User: The target is an HTH hxlR-type domain-containing protein from Desulfovibrionaceae.

Target sequence: MGGKRRTGYSTELPGANVYTVPCPIIHALNLIGGKWKLPVLWHLFDAESVRYNELKRSVVGITNIMLTQCLRELEAAGLVSRNDFGEVPPRVEYSLTGRGRELLPALRELYKWGEKQLARTAEADPPSS

Starting minibinder: SPSLSELDRAVLQAWLNAMATYFAGARYIRRNGPSPEAIREFERRYDEAFEPFQEALRRRAAS

Predicted complex (target, then binder):
């Protein structure tokens, strides 16, 4: 398979319309399934707004180019807003939109489920033999 | 009839594995500090974990 798409930043999923009924999971991943989108969103959930450089420092491994692209895509998806406060010197911050905050319950349930799986793995450590 | 095809499930599973790798690595670095070696190992592991997700996407697109 010679893939045509290498999307560490964007996941416009080809074939999302190959079914007569759209797949809700693939649609969700088209919005948040990129390499950096969930890590960036996660840091925005706990804050009212965050400056660009704070996000850059908080999201381990992200580059400026990747963060800029990620924020553009999240804005285009209606999940993040860019707020220019009009101050001197300039103050620009990013925050979740109301639509972006609607993801939080689903992601927190995944987080809770993941915590239970980690606890089960730790409790199930095999005895030394 | 299923609400999620086998290919769609594979895409979701690979994405979840990649995200688990990201957050585990980020947690380690947060606790232990961002040495250059730790950052490089994190980047290597996350790149490797993200590749199966991209592969699953390509397979789905080809079907």
């Amino acid at each position: 398979m010679g893939g045509k798409r290498r999307t560490g930043y964007s996941t416009e999923l080809p074939g999302a319309n190959v079914y007569t009924v759209p797949c809700p999971i693939i649609h969700a991943l088209n919005l948040i399934g990129g390499k950096w989108k969930l890590p960036v969103l996660w840091h925005l959930f706990d804050a009212e707004s965050v400056r660009y450089n704070e996000l850059k420092r908080s999201v381990v491994g992200i580059t400026n180019i990747m963060l800029t692209q990620c924020l553009r895509e999240l804005e285009a998806a209606g999940l993040v807003s860019r707020n220019d406060f009009g101050e001197v010197p300039p103050r620009v911050e990013y925050s979740l939109t109301g639509r972006g905050r609607e993801l939080l319950p689903a992601l927190r349930e995944l987080y809770k489920w993941g915590e239970k799986q980690l606890a089960r793995t730790a409790e199930a450590d095999p005895p030394s033999s | 009839s299923p609400s999620l095809s086998e290919l769609d499930r594979a895409v979701l599973q690979a994405w979840l594995n990649a995200m688990a790798t990201y957050f585990a690595g980020a947690r380690y670095i947060r606790r232990n500090g961002p040495s250059p070696e730790a950052i490089r190992e994190f980047e290597r592991r996350y790149d490797e974990a993200f590749e199966p997700f991209q592969e699953a996407l390509r397979r789905r697109a080809a079907s």

Every structure and effect on binding here is a computed prediction, not a measurement.

Is a design with Y22→M, F50→Y and R59→V something I'd regret ordering, binding-wise?

Advisor: Probably; predicted binding gets far worse, so the starting design remains the current lead. Before the changes, binder Y22 rests against target P39 and hydrogen-bonds to the target backbone at V60, while binder F50 covers target G34 and K35. Binder R59 has no lasting contact. The new design cannot be placed reliably. Methionine lacks tyrosine's ring and hydroxyl, which may contribute.

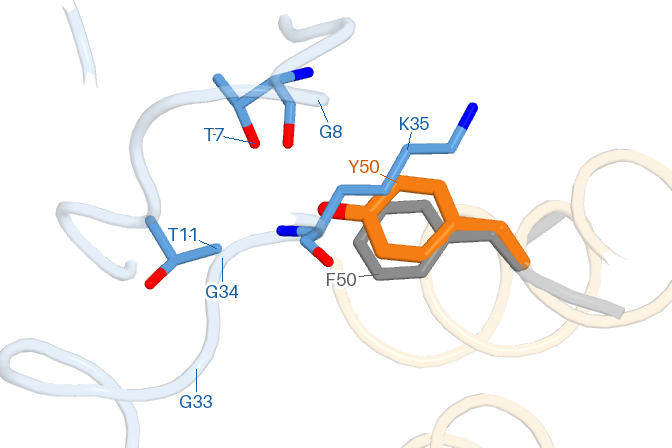
F50→Y is overlaid on the earlier pose near target G33, G34 and K35, with the old side chain gray, the new one orange and target residues blue. Each close-up shows one of several predicted models, with close polar atoms joined by dashes; some don't hold up in repeat predictions, and the text doesn't count them.

User: Rate S3→T, V11→F and Q54→W as changes to the binder.

Advisor: Harmful to binding, most likely, so they are dropped. Of the three original residues, only V11 steadily touches the target, at I26. The new binding arrangement is uncertain, but phenylalanine may be too bulky for the space valine fills.

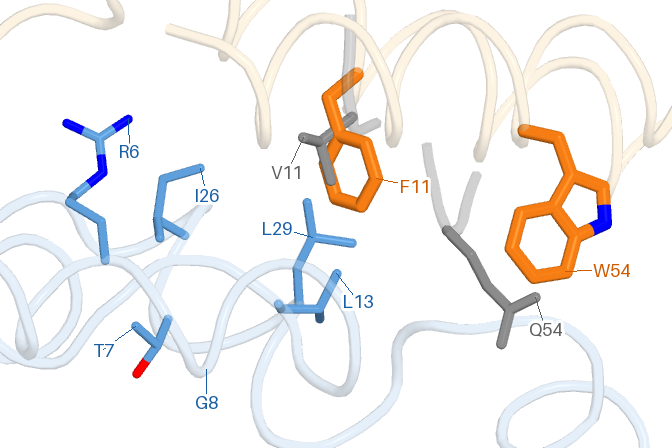
V11→F and Q54→W are shown with target residues including L13, I26 and L29.

User: How would binding shift if the binder took on L4→Y, Y46→A and Q54→V?

Advisor: It would likely weaken sharply, so the current lead stands. Binder Y46 lies against target K35 and W36 and hydrogen-bonds to the K35 backbone, whereas binder L4 and Q54 make no consistent contact. No dependable complex emerges, plausibly because alanine removes both the ring and its hydrogen bond.

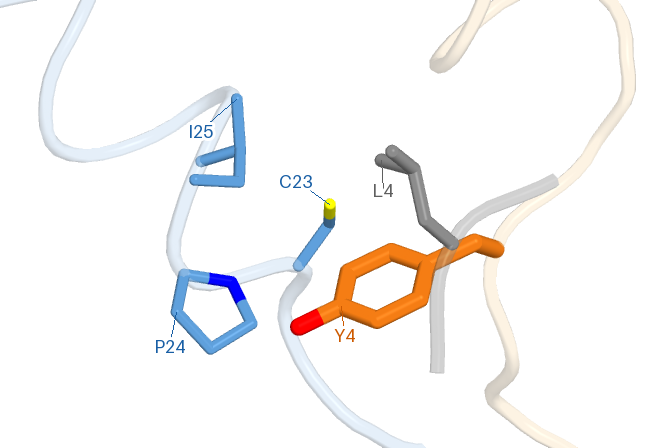
L4→Y is overlaid on the earlier pose beside target C23, P24 and I25.

User: Do S5→E, D8→S and A62→T leave binding unchanged?

Advisor: No, predicted binding goes up, and this design becomes the current lead. Binder position 8 touches target I26 before and after, while binder positions 5 and 62 stay off the interface. Removing a charge beside a hydrophobic side chain might help, but the contacts do not explain the gain.

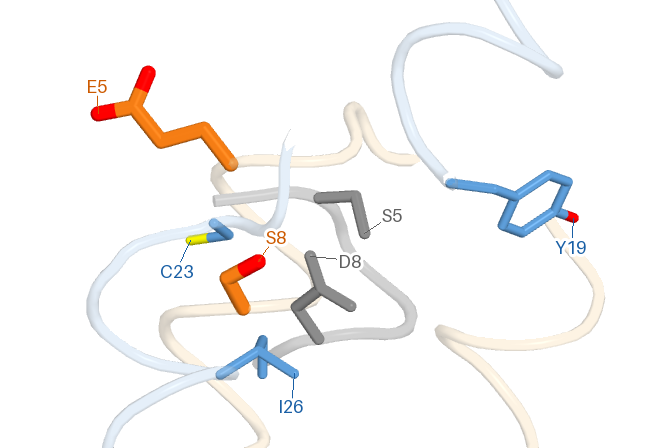
D8→S and S5→E are shown with target Y19, C23 and I26.

User: Would I regret ordering W15→M, M19→I and I29→M?

Advisor: Probably; modelled binding gets much worse, and the current lead stays. In it, binder W15 nestles among target L29, I32, G33, L38 and L110, hydrogen-bonding to the G33 backbone. Binder M19 meets target L38, and binder I29 meets target V60. The changed binder has no trustworthy placement. Losing tryptophan's broad ring is a likely cause, though it is not isolated.

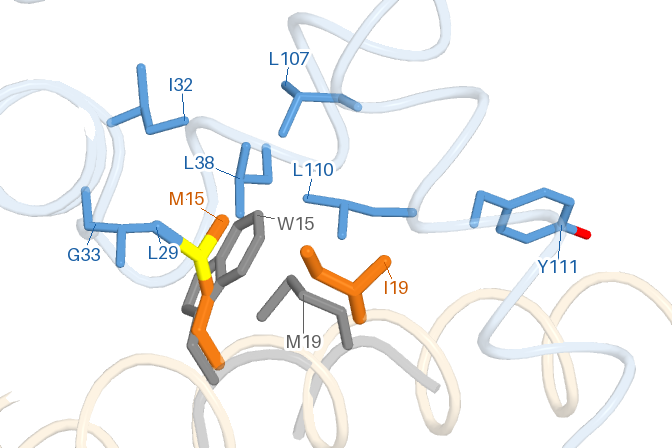
W15→M and M19→I are shown with target residues including L29, I32, G33, L38 and L110.

User: How do you rate Q13→R, A24→L and R27→S for binding?

Advisor: Harmful, most likely, so none is kept. Binder A24 sits against target L118, binder Q13 grazes target W113, and binder R27 brushes target Y111 and L118. None of the replacements holds a contact, suggesting that these light touches matter collectively.

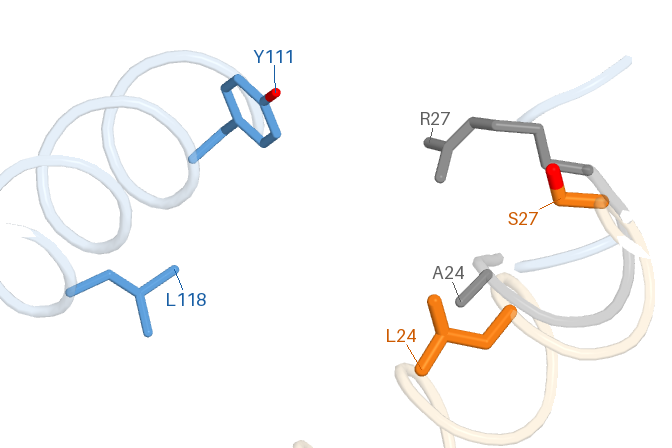
A24→L and R27→S are shown with target Y111 and L118.

User: How would binding shift with V11→E, Y22→M and F53→L?

Advisor: It would likely weaken greatly, leaving the current lead in place. Binder V11 touches target I26, binder Y22 engages target P39 and V60, and binder F53 covers target G33. The new contacts cannot be read reliably. Y22→M again accompanies a large loss, though a charge beside target I26 could also hurt.

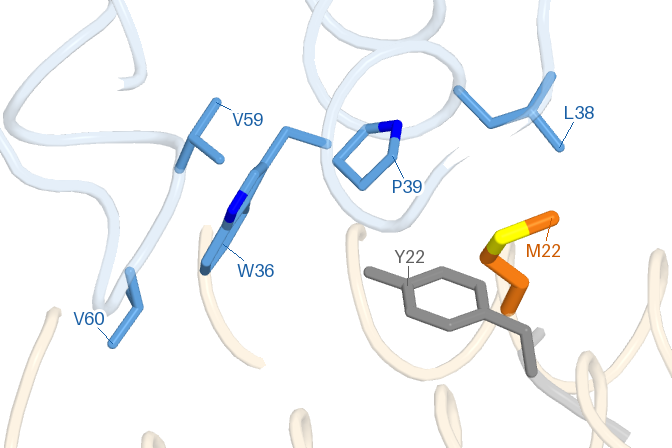
Y22→M is shown with target W36, L38, P39, V59 and V60.

User: Is binding unchanged by S8→M, F23→Y and R60→K?

Advisor: No, computed binding goes down steeply, so these are discarded. Binder S8 and R60 both touch target I26, and binder F23 leans on target L38 and W42. The changed design finds no convincing fit. An added hydroxyl may be costly in that hydrophobic patch, but the other changes could share the blame.

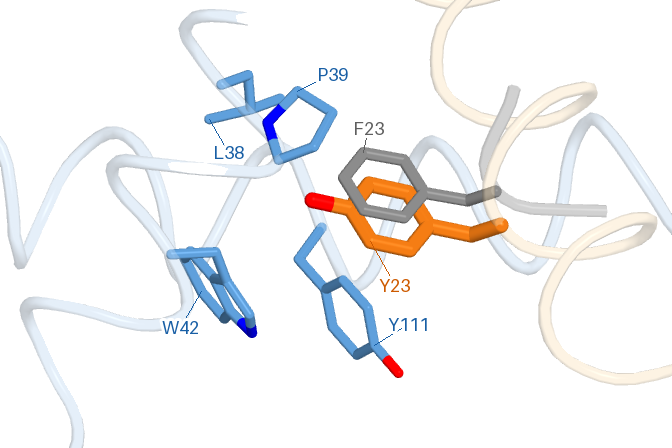
F23→Y is shown with target L38, P39, W42 and Y111.

User: Are Y46→I, D47→N and F50→H changes I'd regret ordering?

Advisor: Probably; predicted binding gets far worse, and the current lead holds. All three original residues, on the binder's second helix, engage target K35: Y46 bonds to its backbone, D47 forms a salt bridge, and F50 lies against it. The new complex is uncertain, but removing the negative charge and both large rings plausibly undoes that grip.

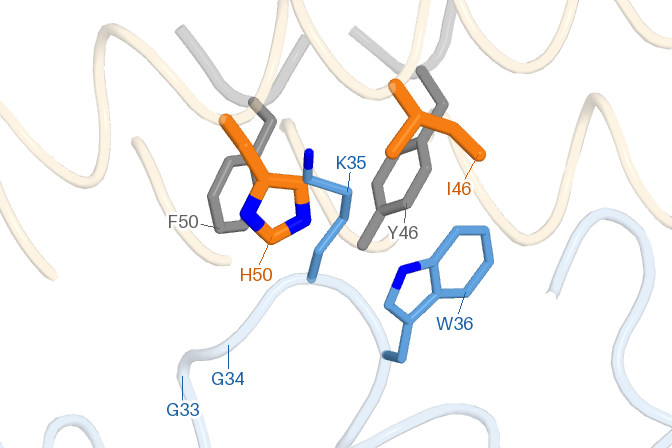
F50→H and Y46→I are shown with target G33, G34, K35 and W36.

User: Rate A20→G, I39→M and Y46→A for their effect on binding.

Advisor: Very harmful, most likely, so the design is set aside. Binder A20 has no regular partner, and binder I39 only skims target V60. No reliable arrangement is predicted afterward. Every replacement of binder Y46 so far accompanies a large loss, pointing to its hold on target K35 and W36, although glycine may also loosen the first helix.

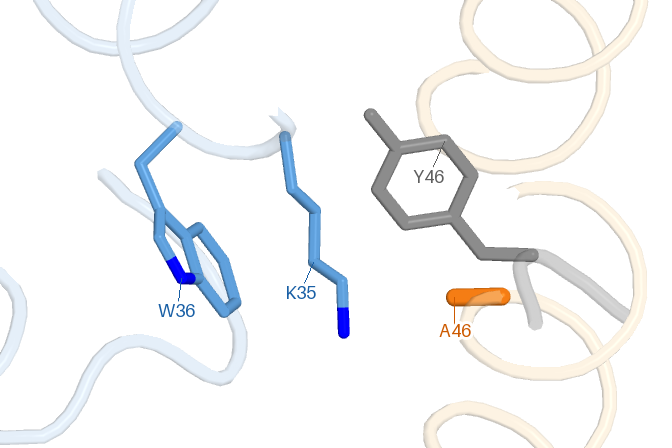
Y46→A is shown with target K35 and W36.

User: What would happen to binding if the binder took on A24→R, F53→Y and S63→Q?

Advisor: It would probably strengthen, making this the current lead. Binder Y53 keeps the ring contact with target G33 and adds a hydrogen bond to its backbone, which glycine leaves accessible. Binder position 24 still touches target L118, and binder position 63 stays free. The new bond is a plausible, unisolated contributor.

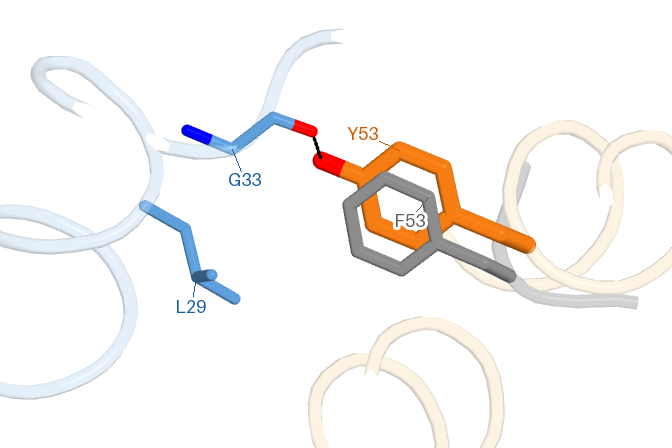
F53→Y is shown with target L29 and G33.

User: Do L16→Y, F42→I and E43→W leave binding as it is?

Advisor: No, modelled binding goes down a long way, so they are not carried forward. Binder Y16 retains leucine's contacts with target L110 and W113, but binder I42 only grazes target V60, where F42 sits snugly. Binder position 43 trades a faint touch on target G61 for contacts with target W36 and M66. Binder W15 also loses target I32, so the added bulk may disturb the fit.

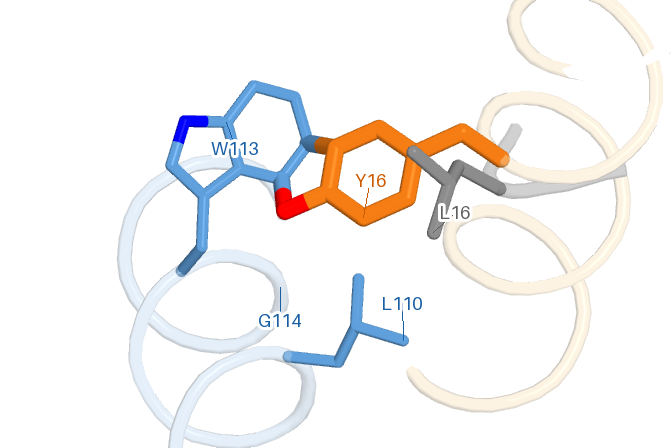
L16→Y is shown with target L110, W113 and G114.

User: Binding-wise, would I regret ordering Y28→I, I39→R and R60→Q?

Advisor: Not really; predicted binding is about the same, and the current lead is retained. Binder position 28 stays uninvolved, 39 loses its slight touch on target V60, and 60 still meets target I26. Elsewhere, binder Y53 loses its hydrogen bond, while binder W15 bonds to the target G34 backbone, binder R30 bonds to target H43, and binder I29 reaches target V60. These shifts may cancel out.

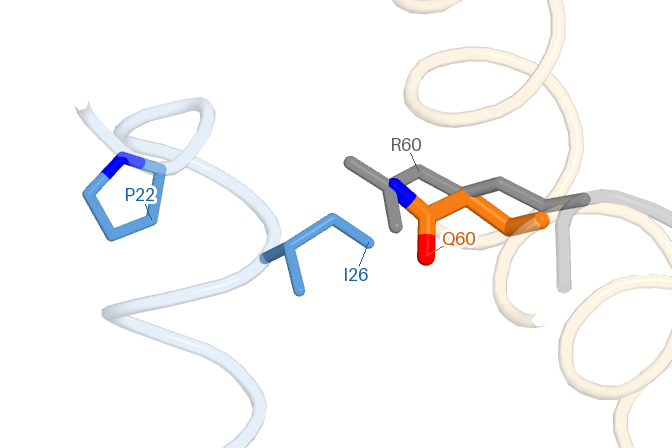
R60→Q is shown with target P22 and I26.

User: Rate L4→Q, W15→Y and F23→Y as modifications to the binder.

Advisor: Harmful to binding, most likely, so they are left behind. Binder position 4 loses a faint contact with target P22. Binder Y15 still touches target L29, G33 and L38, but bonds to the backbone of target I32 instead of resting against that residue. Binder Y23 loses target L38 and merely brushes target W42 and L118, and binder Y53's hydrogen bond disappears. Tyrosine seems to suit this hydrophobic surface less well than the original rings.

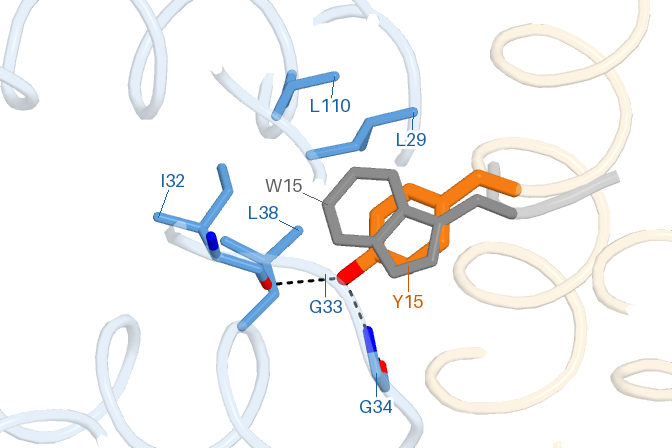
W15→Y is shown with target residues including L29, I32, G33 and L38.

User: How would binding respond to Y22→R, R24→H and A26→F?

Advisor: It would likely weaken severely, so the current lead stays. There, binder Y22 lies against target W36 and P39 and bonds to the target V60 backbone. Binder R24 meets target L118, and binder A26 tucks against target V60. The new design's position is unresolved; losing the tyrosine or crowding V60 with phenylalanine could each be responsible.

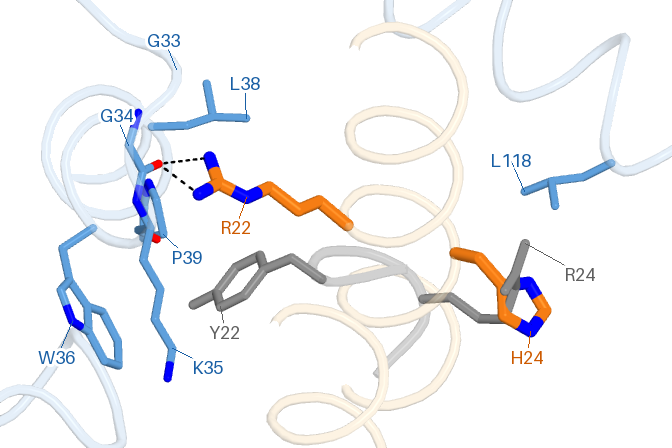
Y22→R and R24→H are shown with target residues including W36, P39 and L118.

User: Do S3→T, I39→M and L57→R leave binding unchanged?

Advisor: No, predicted binding goes up, and this becomes the current lead. Binder M39 settles against target V60, which isoleucine only skims, and binder I29 joins it. Binder R57 hydrogen-bonds to target N30, where leucine has no stable contact, while binder position 3 remains free. Longer reach at 39 and 57 may explain the gain, suggesting that the earlier loss involving I39→M comes from its companion changes.

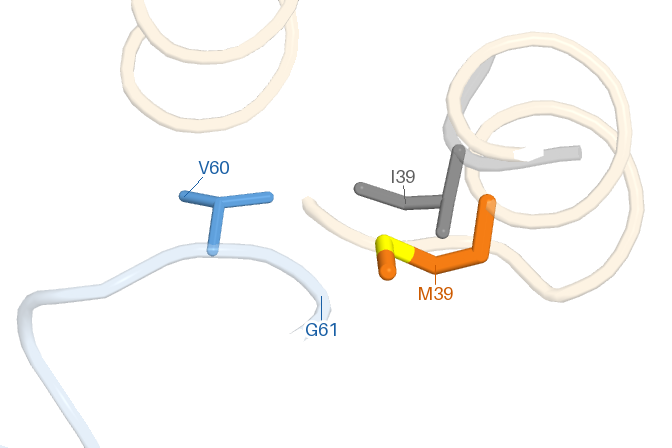
I39→M is shown with target V60 and G61.

User: Which design is best overall, and what does this target want from a binder?

Advisor: The current lead is best, with far better predicted binding than the start. It carries S3→T, S5→E, D8→S, A24→R, I39→M, F53→Y, L57→R, A62→T and S63→Q.

Final sequence: SPTLEELSRAVLQAWLNAMATYFRGARYIRRNGPSPEAMREFERRYDEAFEPYQEARRRRATQ

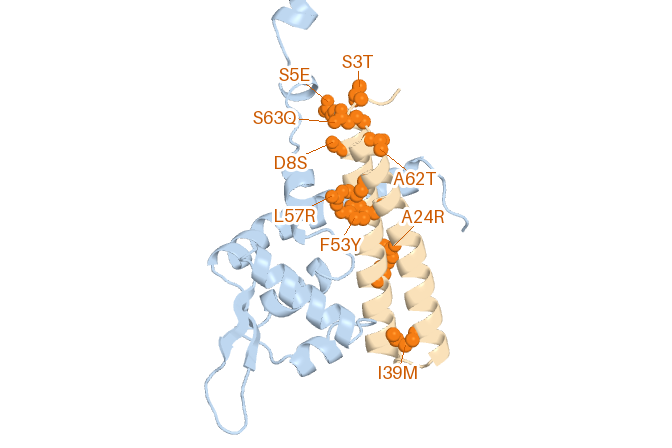
The final complex shows the target in pale blue and the binder in pale orange, with side chains that differ from the start as orange spheres.

On the binder's first helix, the predictions favor a hydrophobic face: W15, M19 and F23 around target L38, L12 and L16 at target L110, and compact S8 and V11 beside target I26. Binder A26, I29, M39 and F42 give target V60 a nonpolar surround.

They also favor binder tyrosines 22, 46 and 53, whose rings lie against the target and which hydrogen-bond to its backbone at V60, K35 and G33, respectively. Binder F50 and acidic D47 complete the hold on target K35, and long, polar binder R57 reaches target N30.

Because the changes come in groups, individual blame is an inference. Still, the predictions argue against replacing binder W15, Y22, Y46 or F50, adding a hydroxyl at 23, shrinking F42, putting bulk or charge at 11, or enlarging A26.